Interviewer: The target is bacterial holo-[acyl-carrier-protein] synthase: MAVIGVGIDVCDLDRFAASMERTPGLRDRLFTPAEAARPLASLAARFAAKEALAKALGAPAGLAWHDAEVFSEESGRPRFDLRGTVRARADQLGVVHVHVSLSHDAGIASAVVVLES

The starting nanobody, numbered sequentially rather than by an antibody scheme, is: QVQLQESGGGLVQAGGSLRLSCAASGNINSITAMGWYRQAPGKEREFVASILSKGNTLYADSVKGRFTISRDNAKNTVYLQMNSLKPEDTAVYYCAVFGRLNPRSPFQLPYWGQGTQVTVSS

All structures and binding effects here are computed, not measured, and may be mistaken.

What does P106R/F107Y do in the binder's CDR3?

Designer: This variant is a poorer predicted binder than the start. Originally, P106 rests against target A54 and A59, while F107 nestles among K50, A54, L63, A64, W65, A68 and V86. The variant has no reliable pose. Adding a charge and a hydroxyl may disturb this largely nonpolar patch, but neither edit can be blamed alone.

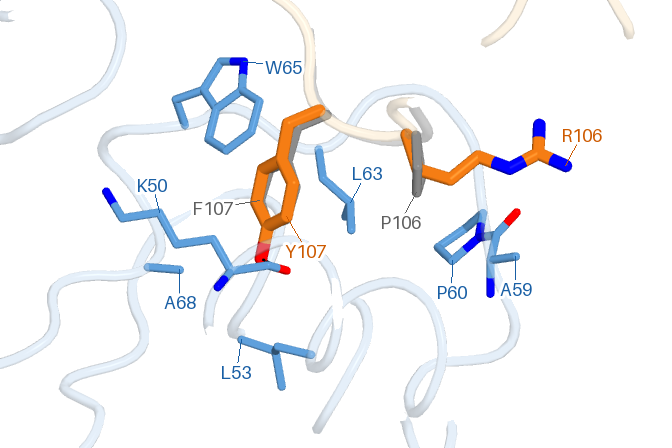
P106R/F107Y near target K50, A59, L63 and W65, with old side chains gray, new ones orange and target residues blue. The close-ups each come from a single predicted structure, whose polar contacts are dashed; only those that persist from model to model count as bonds in the text.

Interviewer: What about L101R/L109I, also in CDR3?

Designer: The modelled interface improves, making this the running best. L101 lay against target L26 and L30, whereas R101 reaches a target loop, hydrogen-bonding to the A59 backbone and touching A61. I109 keeps leucine's contacts with target R29 and W65, and binder Q108 gains a backbone hydrogen bond with W65. Arginine suits exposed backbone carbonyls, though this pair cannot show which edit matters.

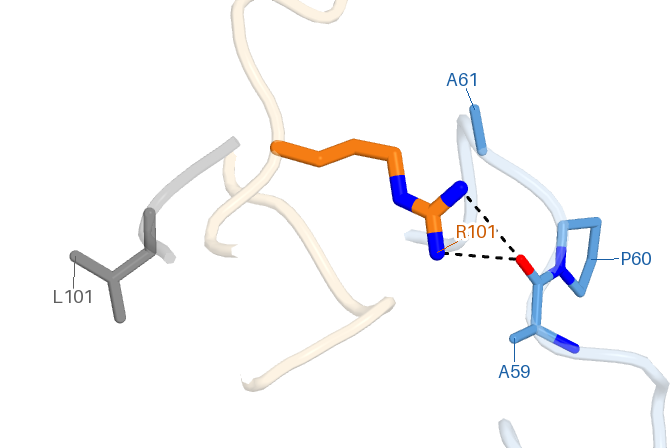
L101R beside target A59, P60 and A61, with the old binder laid onto the new pose.

Interviewer: How does F107S fare?

Designer: Computed binding goes down sharply, and no dependable pose emerges. Phenylalanine fills the pocket around target A54, L63 and W65, which small, polar serine probably leaves mostly empty.

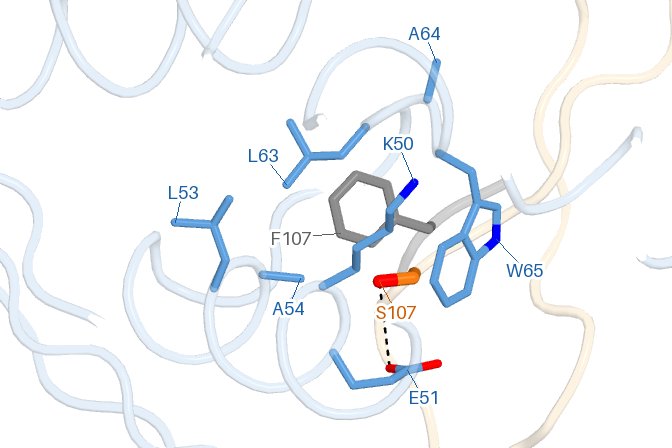
F107S among target K50, A54, L63 and W65.

Interviewer: And F98V, earlier in CDR3?

Designer: It is predicted to bind much worse. F98 lies against G62 and A64 of the target loop, whose minimal side chains allow a flat ring close. Valine may be too short to cover them, although the variant cannot be placed reliably.

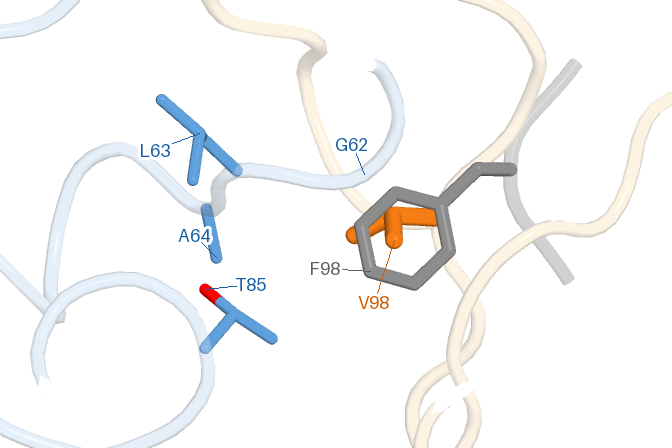
F98V near target G62, L63, A64 and T85.

Interviewer: What happens with F98K?

Designer: Computed binding goes down, again without a trustworthy pose. Lysine has length but replaces the ring over target G62 and A64 with a charged, flexible chain. Together with valine, this suggests that a broad nonpolar face matters, and F98 stays.

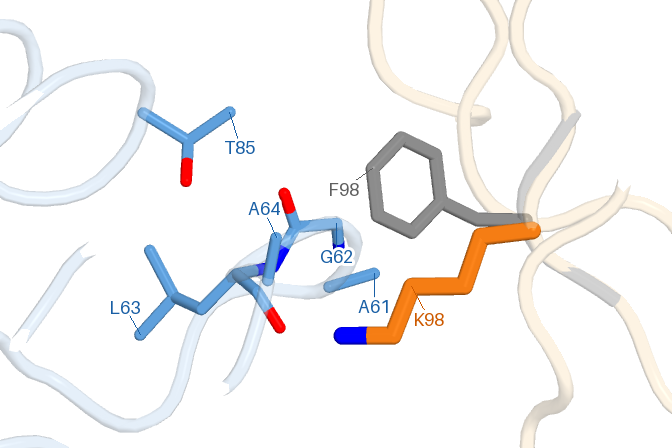
F98K near target G62 and A64, with the variant laid onto the earlier design's pose.

Interviewer: What does P106F do?

Designer: It gives a far better predicted binder and is carried forward. F106 keeps proline's contacts with target A54 and A59, adds K55, and makes a backbone hydrogen bond to E51. Binder framework residue Y37 also settles against target D67. The gain plausibly comes from both the larger ring and the backbone NH, which proline lacks.

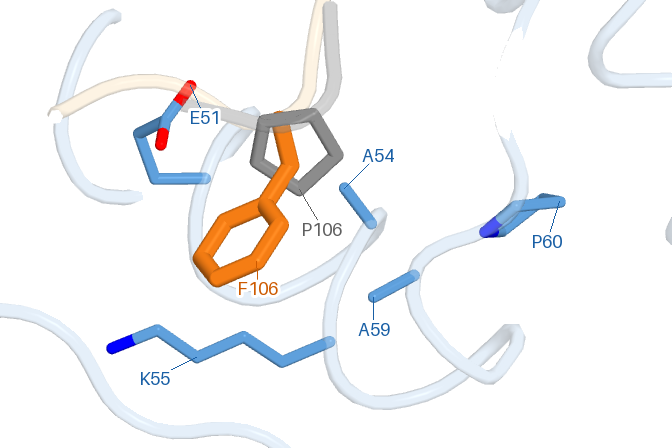
P106F beside target E51, A54, K55 and A59.

Interviewer: How about T57I, in CDR2?

Designer: Computed binding is essentially unchanged, so T57 stays. Either side chain only grazes target Q92, which probably gives the added hydrophobic surface little to work with.

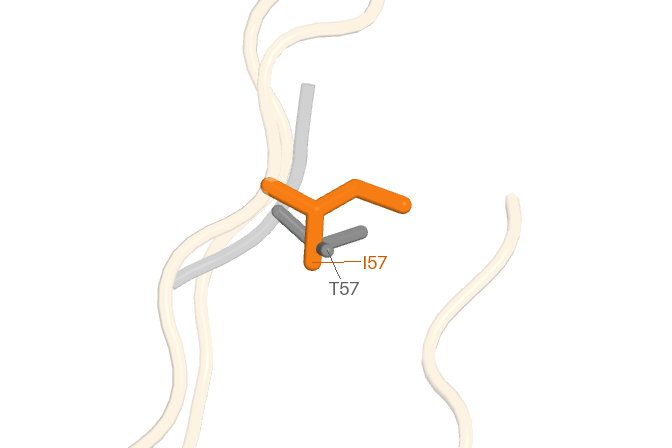
T57I, with no target residue close enough to be drawn.

Interviewer: And I109F, in CDR3?

Designer: The modelled interface holds about level, and the edit is not kept. I109 touches target R29 and W65, while F109 retains only R29, and binder Y37 loses its packing against D67. The extra bulk brings no evident benefit.

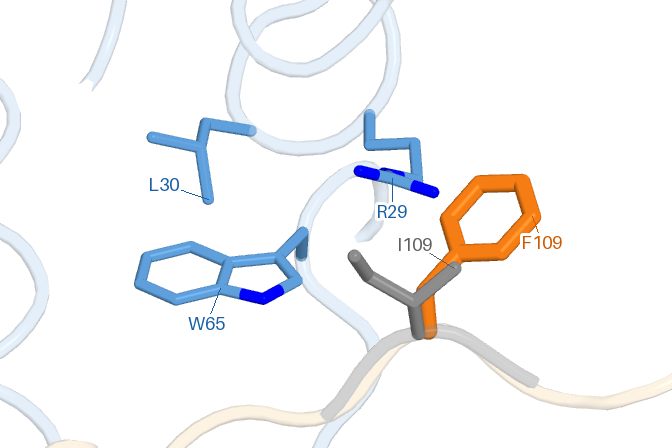
I109F near target R29, L30 and W65.

Interviewer: What comes of F107W?

Designer: The modelled interface deteriorates severely, leaving no credible pose. Phenylalanine fits between the target helix carrying K50 and A54 and the stretch from L63 to W65. Tryptophan's double ring may be too large for that space.

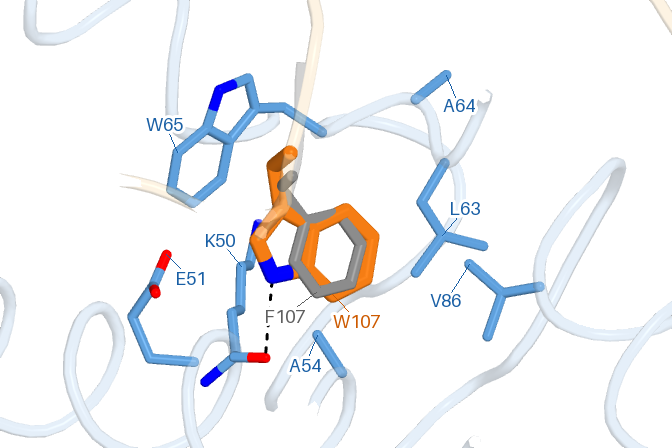
F107W among target K50, A54, L63, W65 and V86.

Interviewer: And F107V?

Designer: It is a much poorer predicted binder, with no settled pose. Valine is nonpolar, but short and branched near the backbone, so it probably cannot reach into the pocket as phenylalanine does.

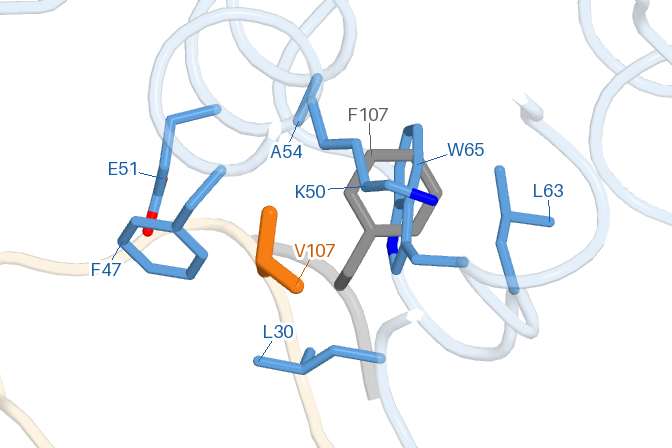
F107V near target K50, A54, L63 and W65.

Interviewer: What about F107M?

Designer: Computed binding goes up, and this becomes the running best. M107 keeps contact with target K50, A54, L63 and W65 but gives up A64, A68 and V86. Its backbone retains a hydrogen bond to W65 and adds one to E51. Nearby, binder I109 gains target L30, while F106 loses A54. Long, flexible methionine may fill the pocket while letting the backbone sit more favorably.

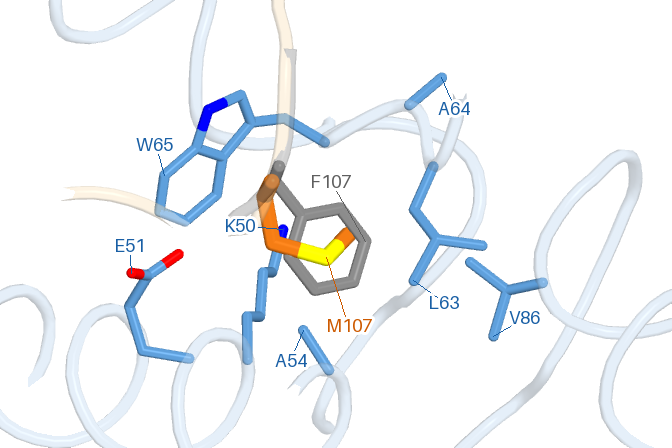
F107M among target K50, E51, A54, L63 and W65.

Interviewer: How does S105D do in the same loop?

Designer: It is predicted to bind about equally well, so S105 remains. Serine hydrogen-bonds to target E51, whereas aspartate puts a negative charge near that acid and leans on W65. Elsewhere, binder A33, F98 and R101 gain contacts with target A61, T85 and L26 respectively, while T32 loses A61 and Y37 loses D67. These shifts may cancel out.

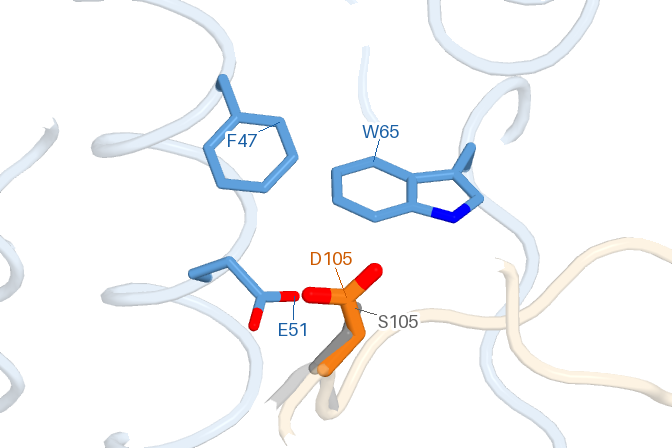
S105D beside target F47, E51 and W65.

Interviewer: What does Q108K do, further along CDR3?

Designer: Computed binding goes down steeply. Glutamine's side chain hydrogen-bonds to the backbone of target G62. Lysine loses that bond, although the main-chain bonds to L63 and W65 persist. Binder P110 gains target A64, and T32 loses A61. A charged tip seems a poor substitute for the neutral amide against this loop.

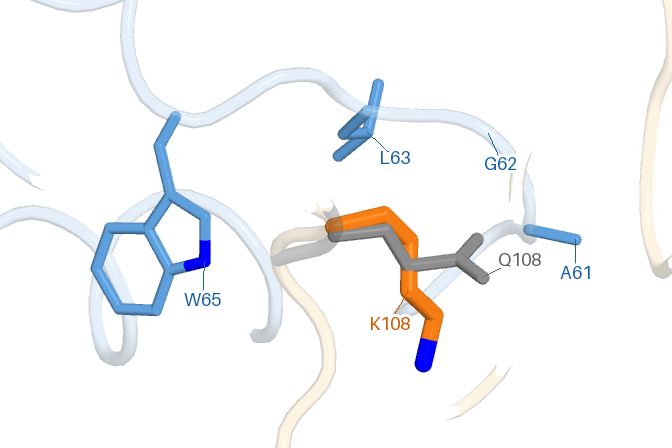
Q108K beside target A61, G62, L63 and W65.

Interviewer: And Q108M?

Designer: The variant is predicted to bind worse. Methionine keeps the main-chain bonds and touches target A61, but loses the bond to G62. Binder T32, Y37 and I109 also lose packing contacts. Nonpolar contact apparently does not make up for the amide, so Q108 stays.

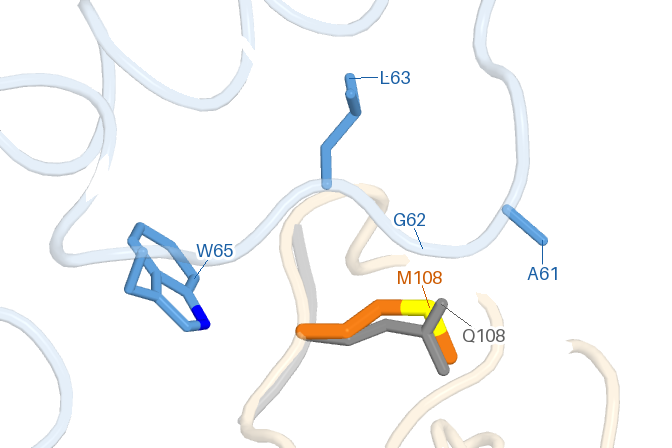
Q108M near target A61, G62, L63 and W65.

Interviewer: What happens with L52S, in CDR2?

Designer: It is a better predicted binder and becomes the running best. L52 touched target A61, while serine has no lasting target contact, and binder T32 loses A61 too. The contacts do not explain the gain, though a smaller residue might ease crowding beside the target loop.

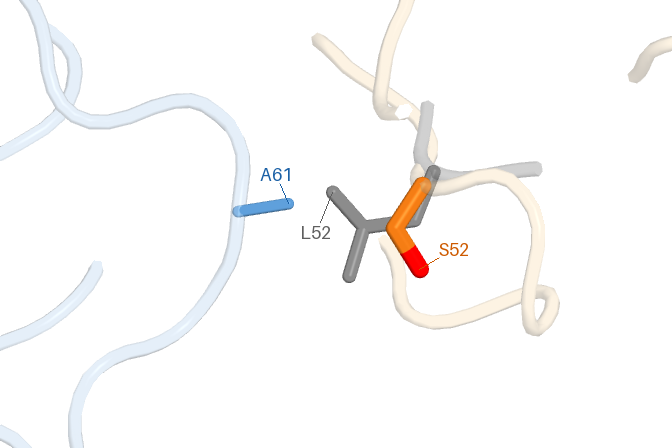
L52S near target A61.

Interviewer: How does Q108A fare?

Designer: The modelled interface deteriorates. Alanine preserves the main-chain bonds to target L63 and W65 but cannot bond to G62. Hydrogen bonds from binder Y37 to D67 and from R101 to A59 also disappear. Binder F98 trades target A64 for T85, and P110 picks up A64. Glutamine may therefore help position its neighbors too.

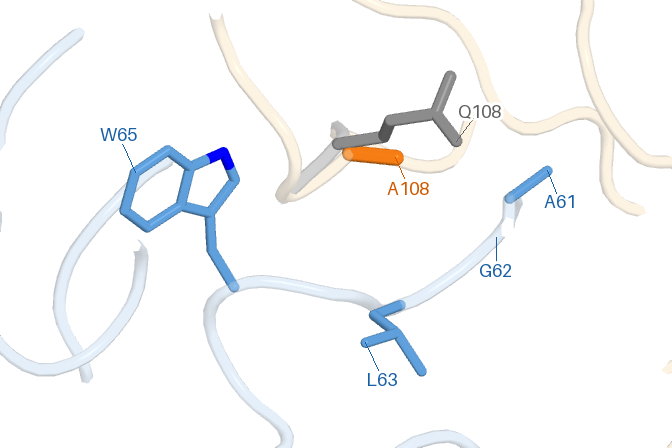
Q108A beside target A61, G62, L63 and W65.

Interviewer: What about R101L, which restores the starting residue?

Designer: Computed binding goes down. R101 hydrogen-bonds to the backbone of target A59 and P60, whereas leucine rests on the target's F47. Among other shifts, binder Y37 loses its bond to D67, and F98 moves from target A64 to T85. This single edit supports arginine's value, probably as a hydrogen-bond donor to the loop.

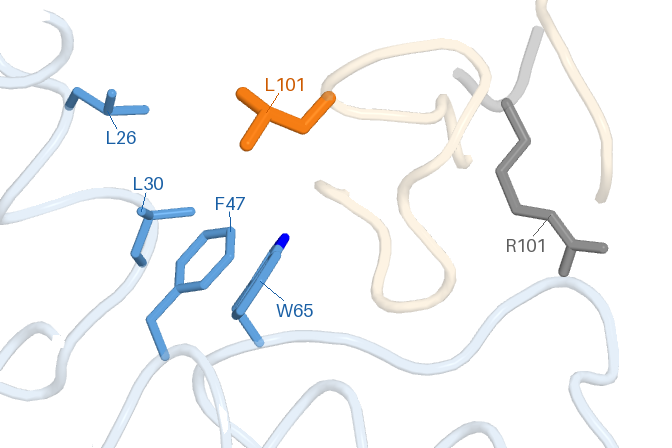
R101L near target L26, L30, F47 and W65, with the old binder laid onto the new pose.

Interviewer: And S53R/R101L, spanning CDR2 and CDR3?

Designer: The pair is predicted to bind worse than the running best. Neither serine nor arginine at binder position 53 makes a persistent target contact. L101 again exchanges the bonds to A59 and P60 for contact with target F47. The result resembles R101L alone, making that edit the likely cause.

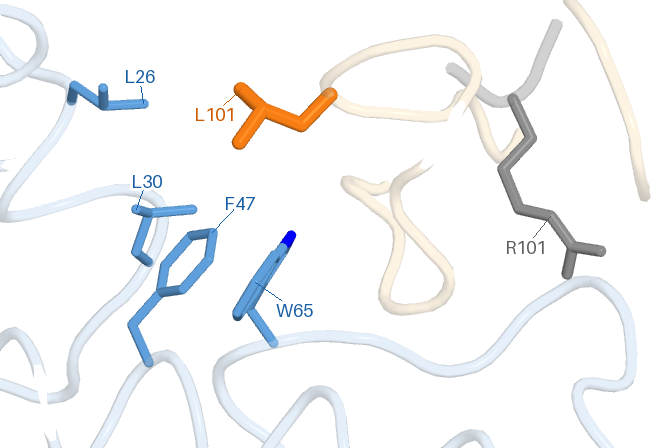
R101L beside target L26, L30, F47 and W65, with the old binder overlaid on the new pose.

Interviewer: What does N56D/Q108A do?

Designer: It makes a poorer predicted binder. Position 56, in CDR2, has no stable hold on the target with either residue. A108 again lacks the bond to target G62, and binder Y37 loses its bond to D67. Binder D61 no longer sits near the like-charged target D91, but any relief seems insufficient. Q108A alone could account for the decline.

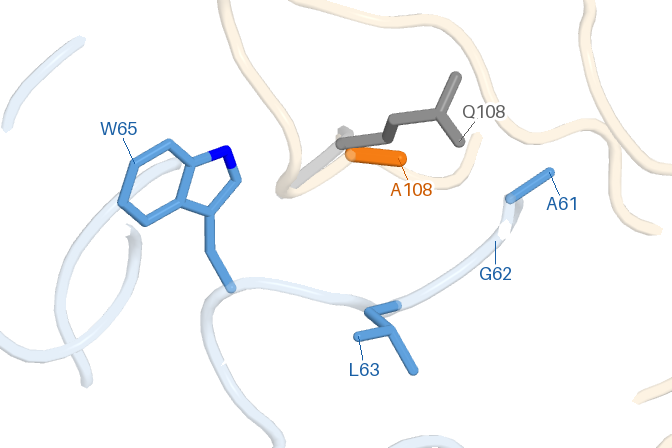
Q108A near target A61, G62, L63 and W65.

Interviewer: Which design is best overall?

Designer: The one carrying L52S/L101R/P106F/F107M/L109I. It is predicted to bind far better than the start, and its interface is modelled with confidence.

Its sequence is: QVQLQESGGGLVQAGGSLRLSCAASGNINSITAMGWYRQAPGKEREFVASISSKGNTLYADSVKGRFTISRDNAKNTVYLQMNSLKPEDTAVYYCAVFGRRNPRSFMQIPYWGQGTQVTVSS

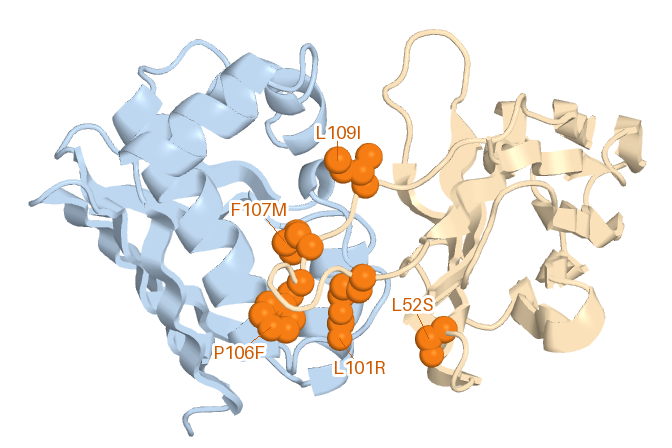
The whole final complex, with the target pale blue, the binder pale orange and side chains that differ from the start as orange spheres.

Interviewer: What does this target want from a binder?

Designer: The predictions favor a CDR3 that combines nonpolar packing with backbone hydrogen bonds. Phenylalanine at 106 covers target K55 and A59, methionine at 107 fills the pocket lined by K50, A54, L63 and W65, and both backbones bond to E51. Along the target loop, the preference is for arginine at 101 to bond to A59 and P60, glutamine at 108 to bond to G62, and phenylalanine at 98 to lie over G62 and A64.

Around that core, binder I109 meets target R29 and L30, and Y37 bonds to D67. Binder F47 and L58 rest on the target stretch from G84 to Q92. Serine is favored over leucine at 52, while T57I, S105D and I109F make little difference.

The predictions argue against short side chains or tryptophan at 107, valine or lysine at 98, leucine at 101, and giving up the amide at 108, especially for lysine.